# Side-chain replacements in a minibinder against a Sedimenticola phasin domain-containing protein

## The starting design

The starting design was a 65-residue minibinder whose three helices lay against a largely helical stretch of a phasin domain-containing protein from Sedimenticola. All structures and effects on binding described here were computed, not measured.

Target sequence: MTNEIFEKFTAQAQTFFAPVQELNKLYIYNIEKLFEIQLNSARDYTEICLEQMRSASEITDQKALESFLSKQGDTFKSIGEKVIADSQAVANIGTQFSTEAQKIAEKSVEVATAAVSQAPAAAKKATVGPKKAA

Starting binder sequence: LFIIEITLRIIERLPGPDNPEFKKKIKKLLKKNIRIHKNFLRLLRAVRTGDPDGAAAALAAIEDD

This is the structural model for those sequences.
């Protein structure tokens, strides 16, 4: 009966590929988060830029010019705060991805080590090559 | 720097009284704006190079002015 060997091979393949699928899901999740940050930031910067252009177009007298120049500090402070916050959010995504990816890799090594220890004669017979040890 | 040049061109075209105190006030505001732009450029460079302490220092300099 070759079905038992096939089923054992299929289970071992699923053990190998499960960490890859988990890592792929993690990667996609983090890309979605990163893309969301970039889209929201692009919208926010655009709105600030357009408001500045609108304010500049309304400079028709000396008071309007004074007001525009006086507000520049607050405007650049707001933009600077957002740039720092966005940079930190991107860095946090990278850190979280690295941490979770390492967990997946460590679990994969632990599972692979256990599978090698529990796959004695039948697996050796099918894989006589030097790669039988992991 | 580009914004400052635009501001000076707008001042030349604005109708209104030739007021020495207004010119002095605008000149002071322009000098403040130059410092703000310089510090904002420092902030952007610090973020690009991964220097969070430099970015925070540049932001603080903008807030002081």
């Amino acid at each position: 009966m070759t079905n038992e060997i096939f089923e054992k091979f299929t289970a071992q393949a699923q053990t190998f590929f499960a960490p890859v699928q988990e890592l792929n899901k993690l990667y996609i999740y983090n890309i979605e988060k990163l893309f969301e940050i970039q889209l929201n930031s692009a919208r926010d910067y655009t709105e600030i830029c357009l408001e500045q252009m609108r304010s500049a177009s309304e400079i028709t007298d000396q008071k309007a010019l004074e007001s525009f120049l006086s507000k520049q500090g607050d405007t650049f402070k707001s933009i600077g705060e957002k740039v720092i916050a966005d940079s930190q959010a991107v860095a946090n995504i990278g850190t979280q991805f690295s941490t979770e990816a390492q967990k997946i890799a460590e679990k994969s090594v632990e599972v692979a080590t256990a599978a090698v220890s529990q796959a004695p004669a039948a697996a050796k017979k099918a894989t006589v090559g030097p790669k039988k040890a992991a | 720097l580009f914004i400052i040049e635009i501001t000076l061109r707008i001042i030349e075209r604005l109708p209104g009284p030739d007021n020495p105190e207004f010119k002095k006030k605008i000149k002071k505001l322009l000098k403040k704006n130059i410092r703000i732009h310089k510090n904002f450029l420092r902030l952007l460079r610090a973020v690009r190079t991964g220097d969070p302490d430099g970015a925070a220092a540049a932001l603080a300099a903008i807030e002081d002015d």

Binder helix 2 supplied most of the interface. Its Ile26, Leu29 and Leu30 gathered around target Leu69, its Ile36, His37 and Phe40 around target Phe76, and its Leu43, Leu44 and Val47 around target Val83. Helix 1 reached target Ile59, Leu65 and Leu69, while helix 3 ran beside the target from Phe76 to Ile84. Each mutant was made from, and compared with, the best design at that point, called the current lead.

## P17Y+F40V

The P17Y+F40V mutant was expected to bind far more weakly than the starting design, and it could not be placed reliably on the target. Binder Pro17, in a loop, had made no consistent contact, whereas Phe40 in helix 2 had rested on target Phe76 and Ile79. Valine probably could not fill the space left by the ring, although the loop replacement may also have contributed.

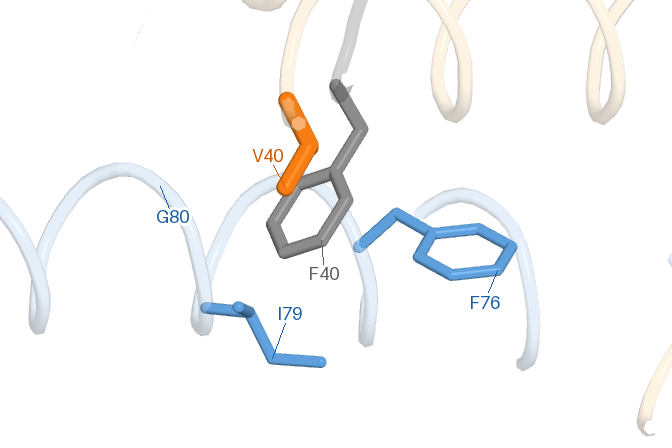
F40V is shown with the old side chain in gray, the new one in orange, and target Phe76, Ile79 and Gly80 in blue. Dashes in these pictures mark polar contacts in a single prediction; the text follows the consensus of the predictions, so the two can differ.

## K25R+N33A

In models of the complex, K25R+N33A bound far less favorably than the starting design, with no dependable binding arrangement. In binder helix 2, Lys25 had formed a salt bridge with target Glu66, and Asn33 had hydrogen-bonded to the backbone of target Leu69 while touching Gln72. Arginine keeps the positive charge, but an alanine side chain cannot hydrogen-bond, making N33A the likelier cause.

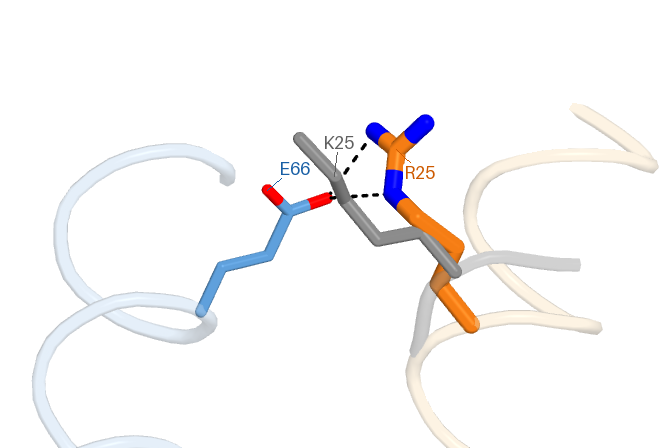
K25R is shown beside target Glu66.

## I11V+L59A+I62A

For I11V+L59A+I62A, the predicted interface was far worse, and the binder's position became uncertain. Ile11 in binder helix 1 had touched target Leu65. In helix 3, Leu59 had covered target Lys77, Gly80, Glu81 and Ile84, and Ile62 had met target Phe76 and Lys77. Shortening all three presumably removed too much nonpolar surface. The starting design remained the current lead.

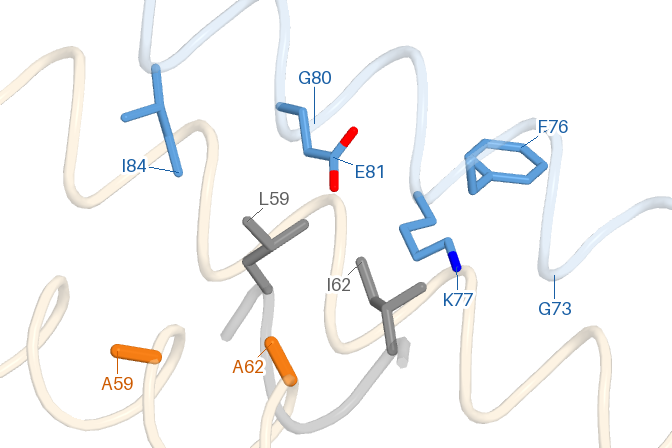
L59A and I62A are laid onto the earlier design's pose, near target Phe76, Lys77, Gly80, Glu81 and Ile84.

## P17K+L41F

Under P17K+L41F, predicted binding improved, and this mutant became the current lead. Neither binder position, 17 in the loop or 41 in helix 2, held a consistent target contact before or after. Elsewhere, binder Ile3 gained contact with target Leu69. A small adjustment of the binder's fold is possible, but the contacts at the replaced positions did not explain the gain.

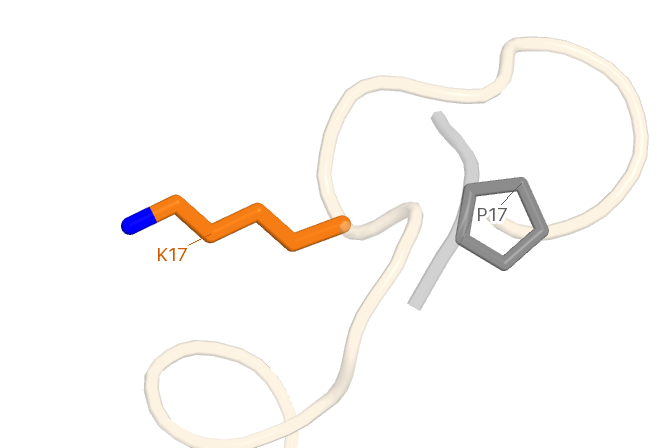
P17K is shown with the old binder laid onto the new pose and no target residue near enough to draw.

## E63A+D65N

The next mutant carried E63A+D65N. Its predicted affinity improved, making it the current lead. Glu63 in binder helix 3 had formed a salt bridge with target Lys77 but also sat near the negatively charged target Glu81. Ala63 still touched Lys77, which suggests that relief from repulsion outweighed the lost salt bridge. D65N removed another negative charge at the binder's end, without a lasting target contact, and its share could not be separated.

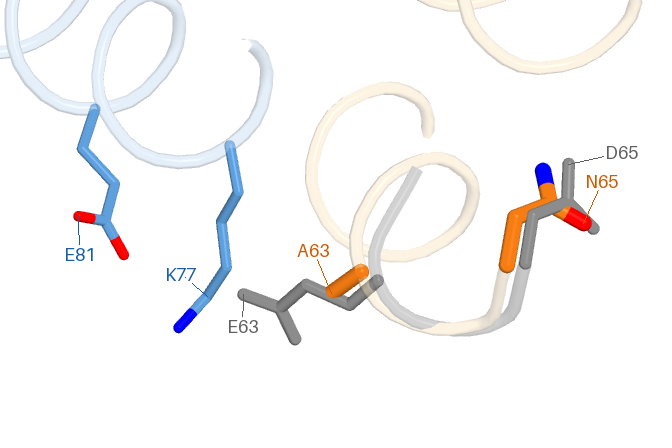
E63A and D65N are shown with target Lys77 and Glu81.

## F22Q+H37Y+L59Y

With F22Q+H37Y+L59Y, binding was expected to be weaker than the current lead's. In binder helix 2, Phe22 had touched target Gln62 and Leu65; Gln22 gained a backbone hydrogen bond to the former but left the latter. Binder Tyr37 stayed on target Phe76, and Tyr59 kept the leucine's partners while hydrogen-bonding to target Glu81. Binder Leu14 and Ile36 lost target Leu65 and Gly73, respectively. The new hydrogen bonds apparently did not make up for poorer nonpolar packing.

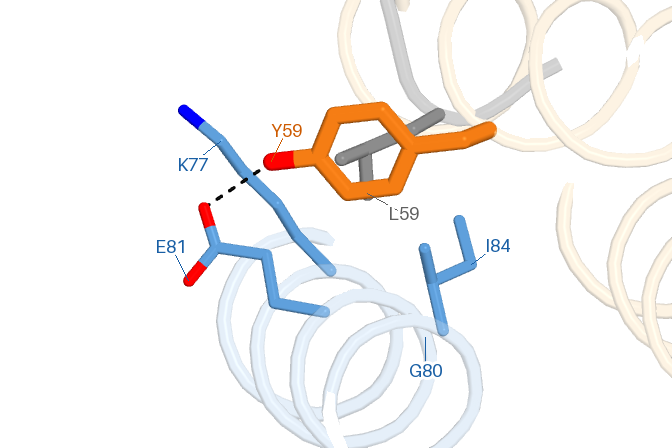
L59Y is shown among target Lys77, Gly80, Glu81 and Ile84.

## N33L+I62L

In the modelled complex, N33L+I62L bound far less favorably than the current lead. Binder Leu33 lay against target Leu69 and Gln72 but could not make the asparagine's hydrogen bond. Binder Leu62 only grazed target Phe76 and Lys77, and binder Lys25 no longer rested on target Glu66. The missing hydrogen bond and the altered branching at position 62 were both plausible causes.

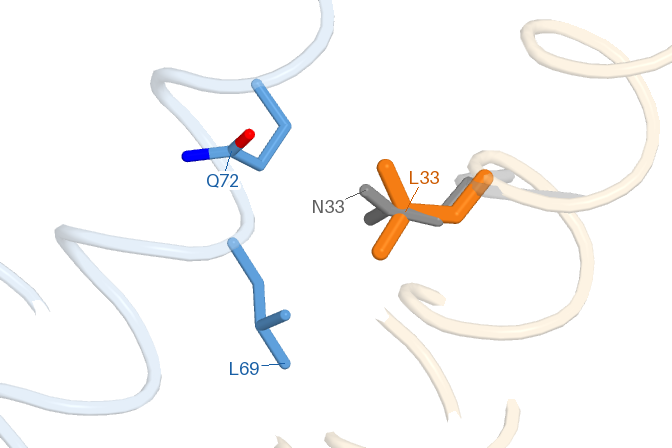
N33L is shown with target Leu69 and Gln72.

## L43G+A55K

For L43G+A55K, the computed interface was far worse, and no convincing complex emerged. Leu43 in binder helix 2 had covered target Gly80, Val83 and Ile84, and Ala55 in helix 3 had sat against the same isoleucine. Glycine removes the side chain and tends to destabilize helices, while lysine brings bulk and charge to a nonpolar patch. Either could have disrupted this end of the interface.

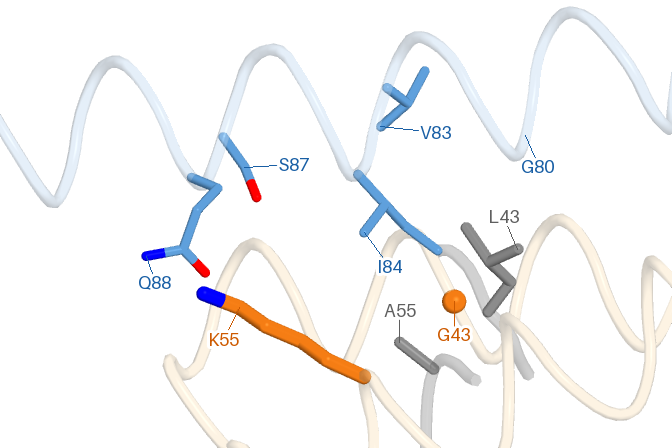
L43G and A55K are shown with target Gly80, Val83, Ile84, Ser87 and Gln88.

## L43M+I62H

Under L43M+I62H, predicted binding was severely impaired, leaving no trustworthy placement to inspect. Methionine kept binder position 43 nonpolar, though it is more flexible than the leucine that had met target Val83 and Ile84. Histidine put a polar ring where binder Ile62 had met target Phe76 and Lys77. That was the larger chemical change, but neither replacement was tested alone.

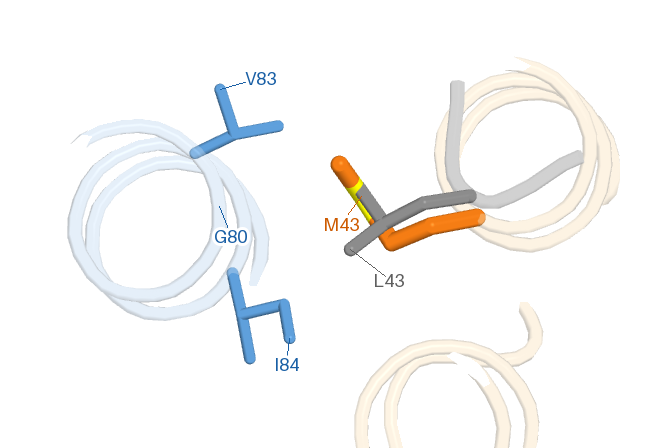
L43M is shown with target Gly80, Val83 and Ile84.

## L29D+A55G

L29D+A55G came next, and predicted affinity worsened. Leu29 in binder helix 2 had spanned target Glu66 and Leu69, whereas Asp29 kept only Leu69, and the salt bridge from binder Lys25 to Glu66 disappeared. Binder Gly55 scarcely reached target Ile84. An acid near Glu66 was probably unfavorable, as was the loss of the alanine's methyl group.

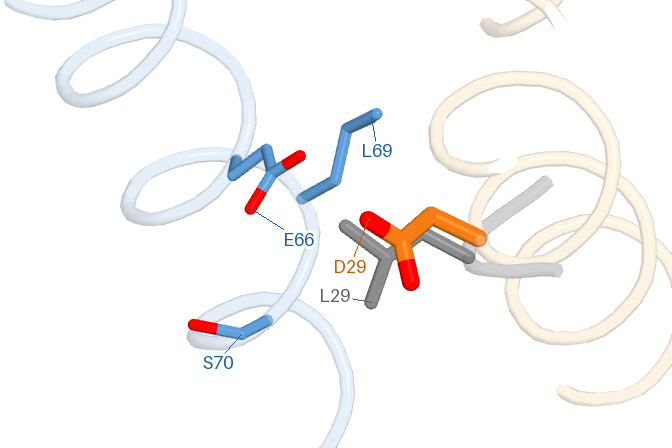
L29D is shown with target Glu66, Leu69 and Ser70.

## F22R+H37V

The F22R+H37V mutant was expected to bind on par with the current lead and was not carried forward. Binder Arg22 gave up target Leu65 but kept Gln62, reached Lys63 and formed a salt bridge with Glu66. Binder Val37 still touched target Phe76. Other contacts shifted both ways, with binder Leu29 gaining target Ser70 and binder Ile10 losing target Ile59, for example. The gains and losses may have cancelled.

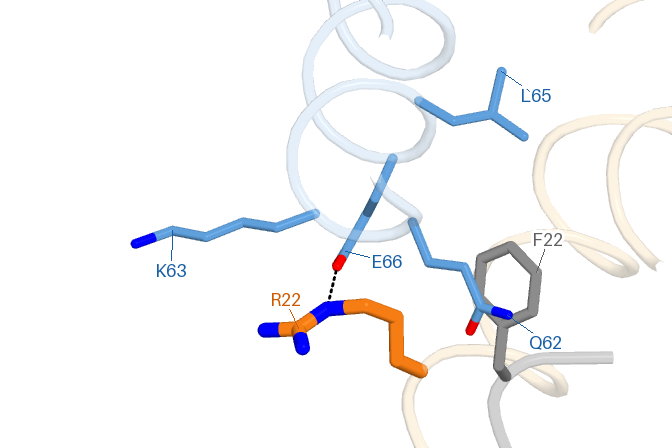
F22R is shown with target Gln62, Lys63, Leu65 and Glu66.

## L29D+L44V

When modelled with the target, L29D+L44V bound less favorably than the current lead. Binder Asp29 again kept target Leu69 and lost Glu66. Farther along helix 2, Val44 fell short of target Val83, which Leu44 had reached. A second loss involving L29D strengthened the case against an acid there, although both mutants also shortened another contacting side chain.

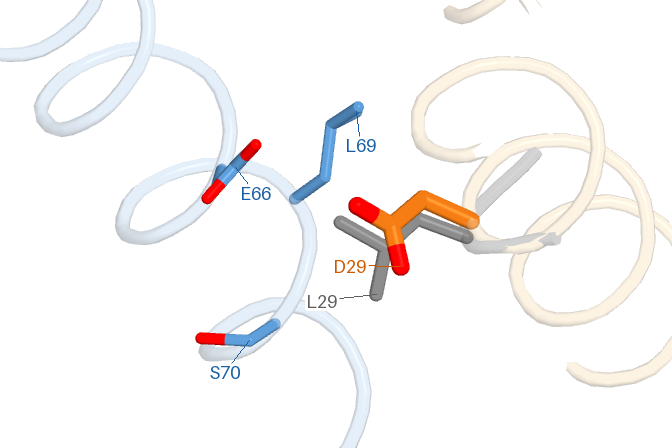
The L29D replacement in this mutant is shown beside target Glu66, Leu69 and Ser70.

## N19D+H37E+K38R

For N19D+H37E+K38R, the interface was predicted to bind better, and this mutant became the current lead. Binder loop residue 19 only brushed target Gln62 before and after. In helix 2, Glu37 lost the histidine's contact with target Phe76, and neither Lys38 nor Arg38 engaged the target consistently. The contacts did not account for the gain, but they suggested that packing by position 37 was dispensable.

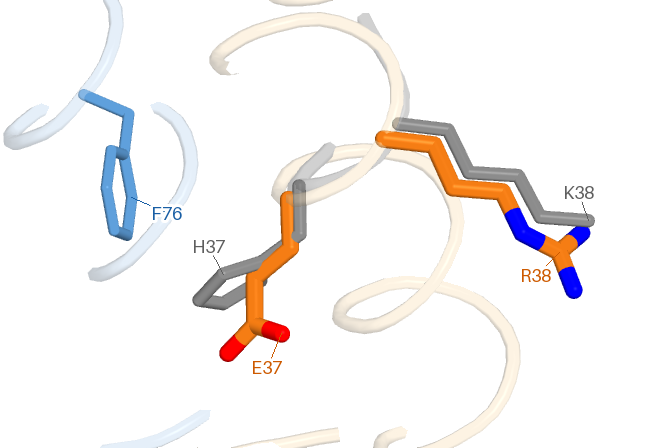
H37E and K38R are shown with target Phe76.

## I6M+I36A

Under I6M+I36A, predicted binding was essentially preserved, and the current lead was kept. Met6 in binder helix 1 made a new contact with target Phe68, while Ala36 in helix 2 kept target Phe76 but lost Gly73. Binder Ile3 switched from target Leu69 to Phe76, which binder Glu37 also touched. The added packing may have offset the smaller side chain at position 36.

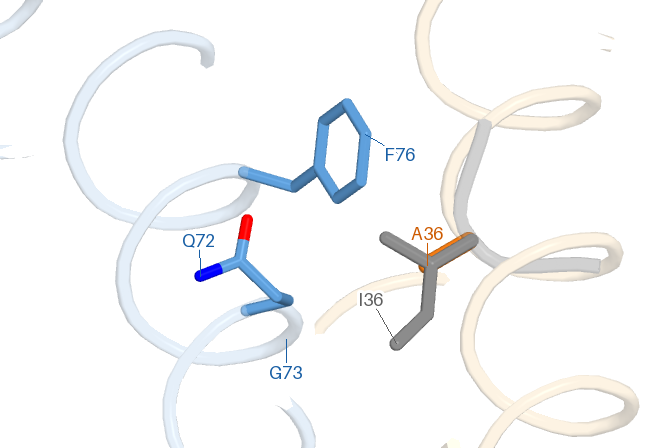
I36A is shown with target Gln72, Gly73 and Phe76.

## T7I+L59A

T7I+L59A followed, and computed affinity fell. Ile7 in binder helix 1 only skimmed target Leu65 and Leu69, as Thr7 did in the current lead. Binder Ala59 lost target Lys77, Gly80 and Glu81 and hardly reached Ile84. This loss of packing was the likeliest cause, consistent with the earlier mutant containing L59A.

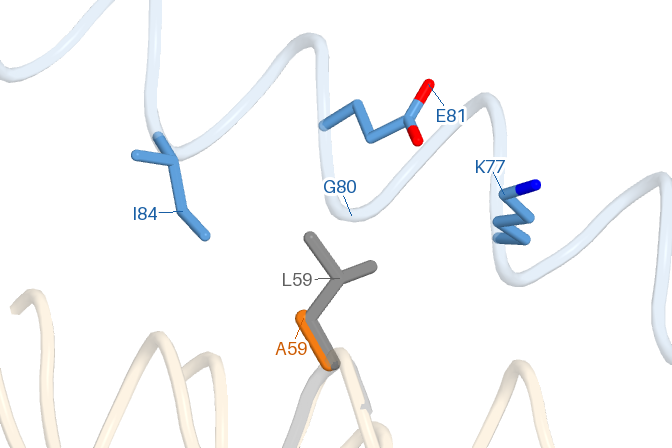
L59A is shown with target Lys77, Gly80, Glu81 and Ile84.

## L1Q+K31R

For L1Q+K31R, binding was expected to be about equal to the current lead's, and the replacements were not retained. Neither the binder's first residue nor position 31 in helix 2 made a regular target contact in either form, which fitted the neutral outcome.

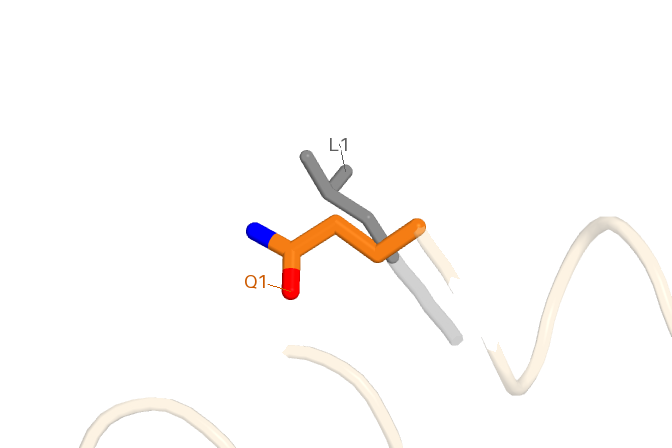
L1Q is shown with no target residue near enough to draw.

## The final design and what the target favors

The best design overall was the N19D+H37E+K38R mutant, which also inherited P17K+L41F and E63A+D65N. It was predicted to bind far better than the starting design, and its interface was modelled with confidence.

Final binder sequence: LFIIEITLRIIERLPGKDDPEFKKKIKKLLKKNIRIERNFFRLLRAVRTGDPDGAAAALAAIADN

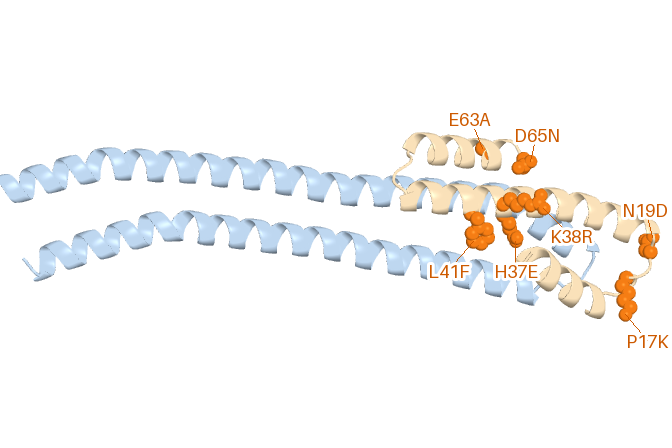
The whole final complex is shown with the target in pale blue, the binder in pale orange and the side chains that differ from the start as orange spheres.

The predictions favored a long nonpolar binder face, which the retained replacements left largely intact. Binder Ile10, Ile11, Leu14, Phe22, Ile26 and Leu29 covered the target patch around Ile59, Leu65 and Leu69. Binder Phe40 met target Phe76 and Ile79, and binder Leu43, Leu44 and Val47 surrounded target Val83. In helix 3, Ala55, Leu59 and Ile62 fitted the target surface from Phe76 to Ile84. Two polar binder residues hydrogen-bonded to the target backbone: Asn33 at Leu69, and Arg13, which was never varied, at Ala56 and Ile59.

Because every mutant combined replacements, preferences at single positions remain inferences. On the binder, the predictions favored asparagine at 33, an aromatic ring at 40, leucine at 29, 43 and 59, isoleucine at 62, and alanine at 55 and 63, with more latitude at 22, 36 and 37. They argued against shrinking the main nonpolar side chains, reshaping position 62, giving up the Asn33 hydrogen bond, or placing acidic side chains beside target Glu66 or Glu81.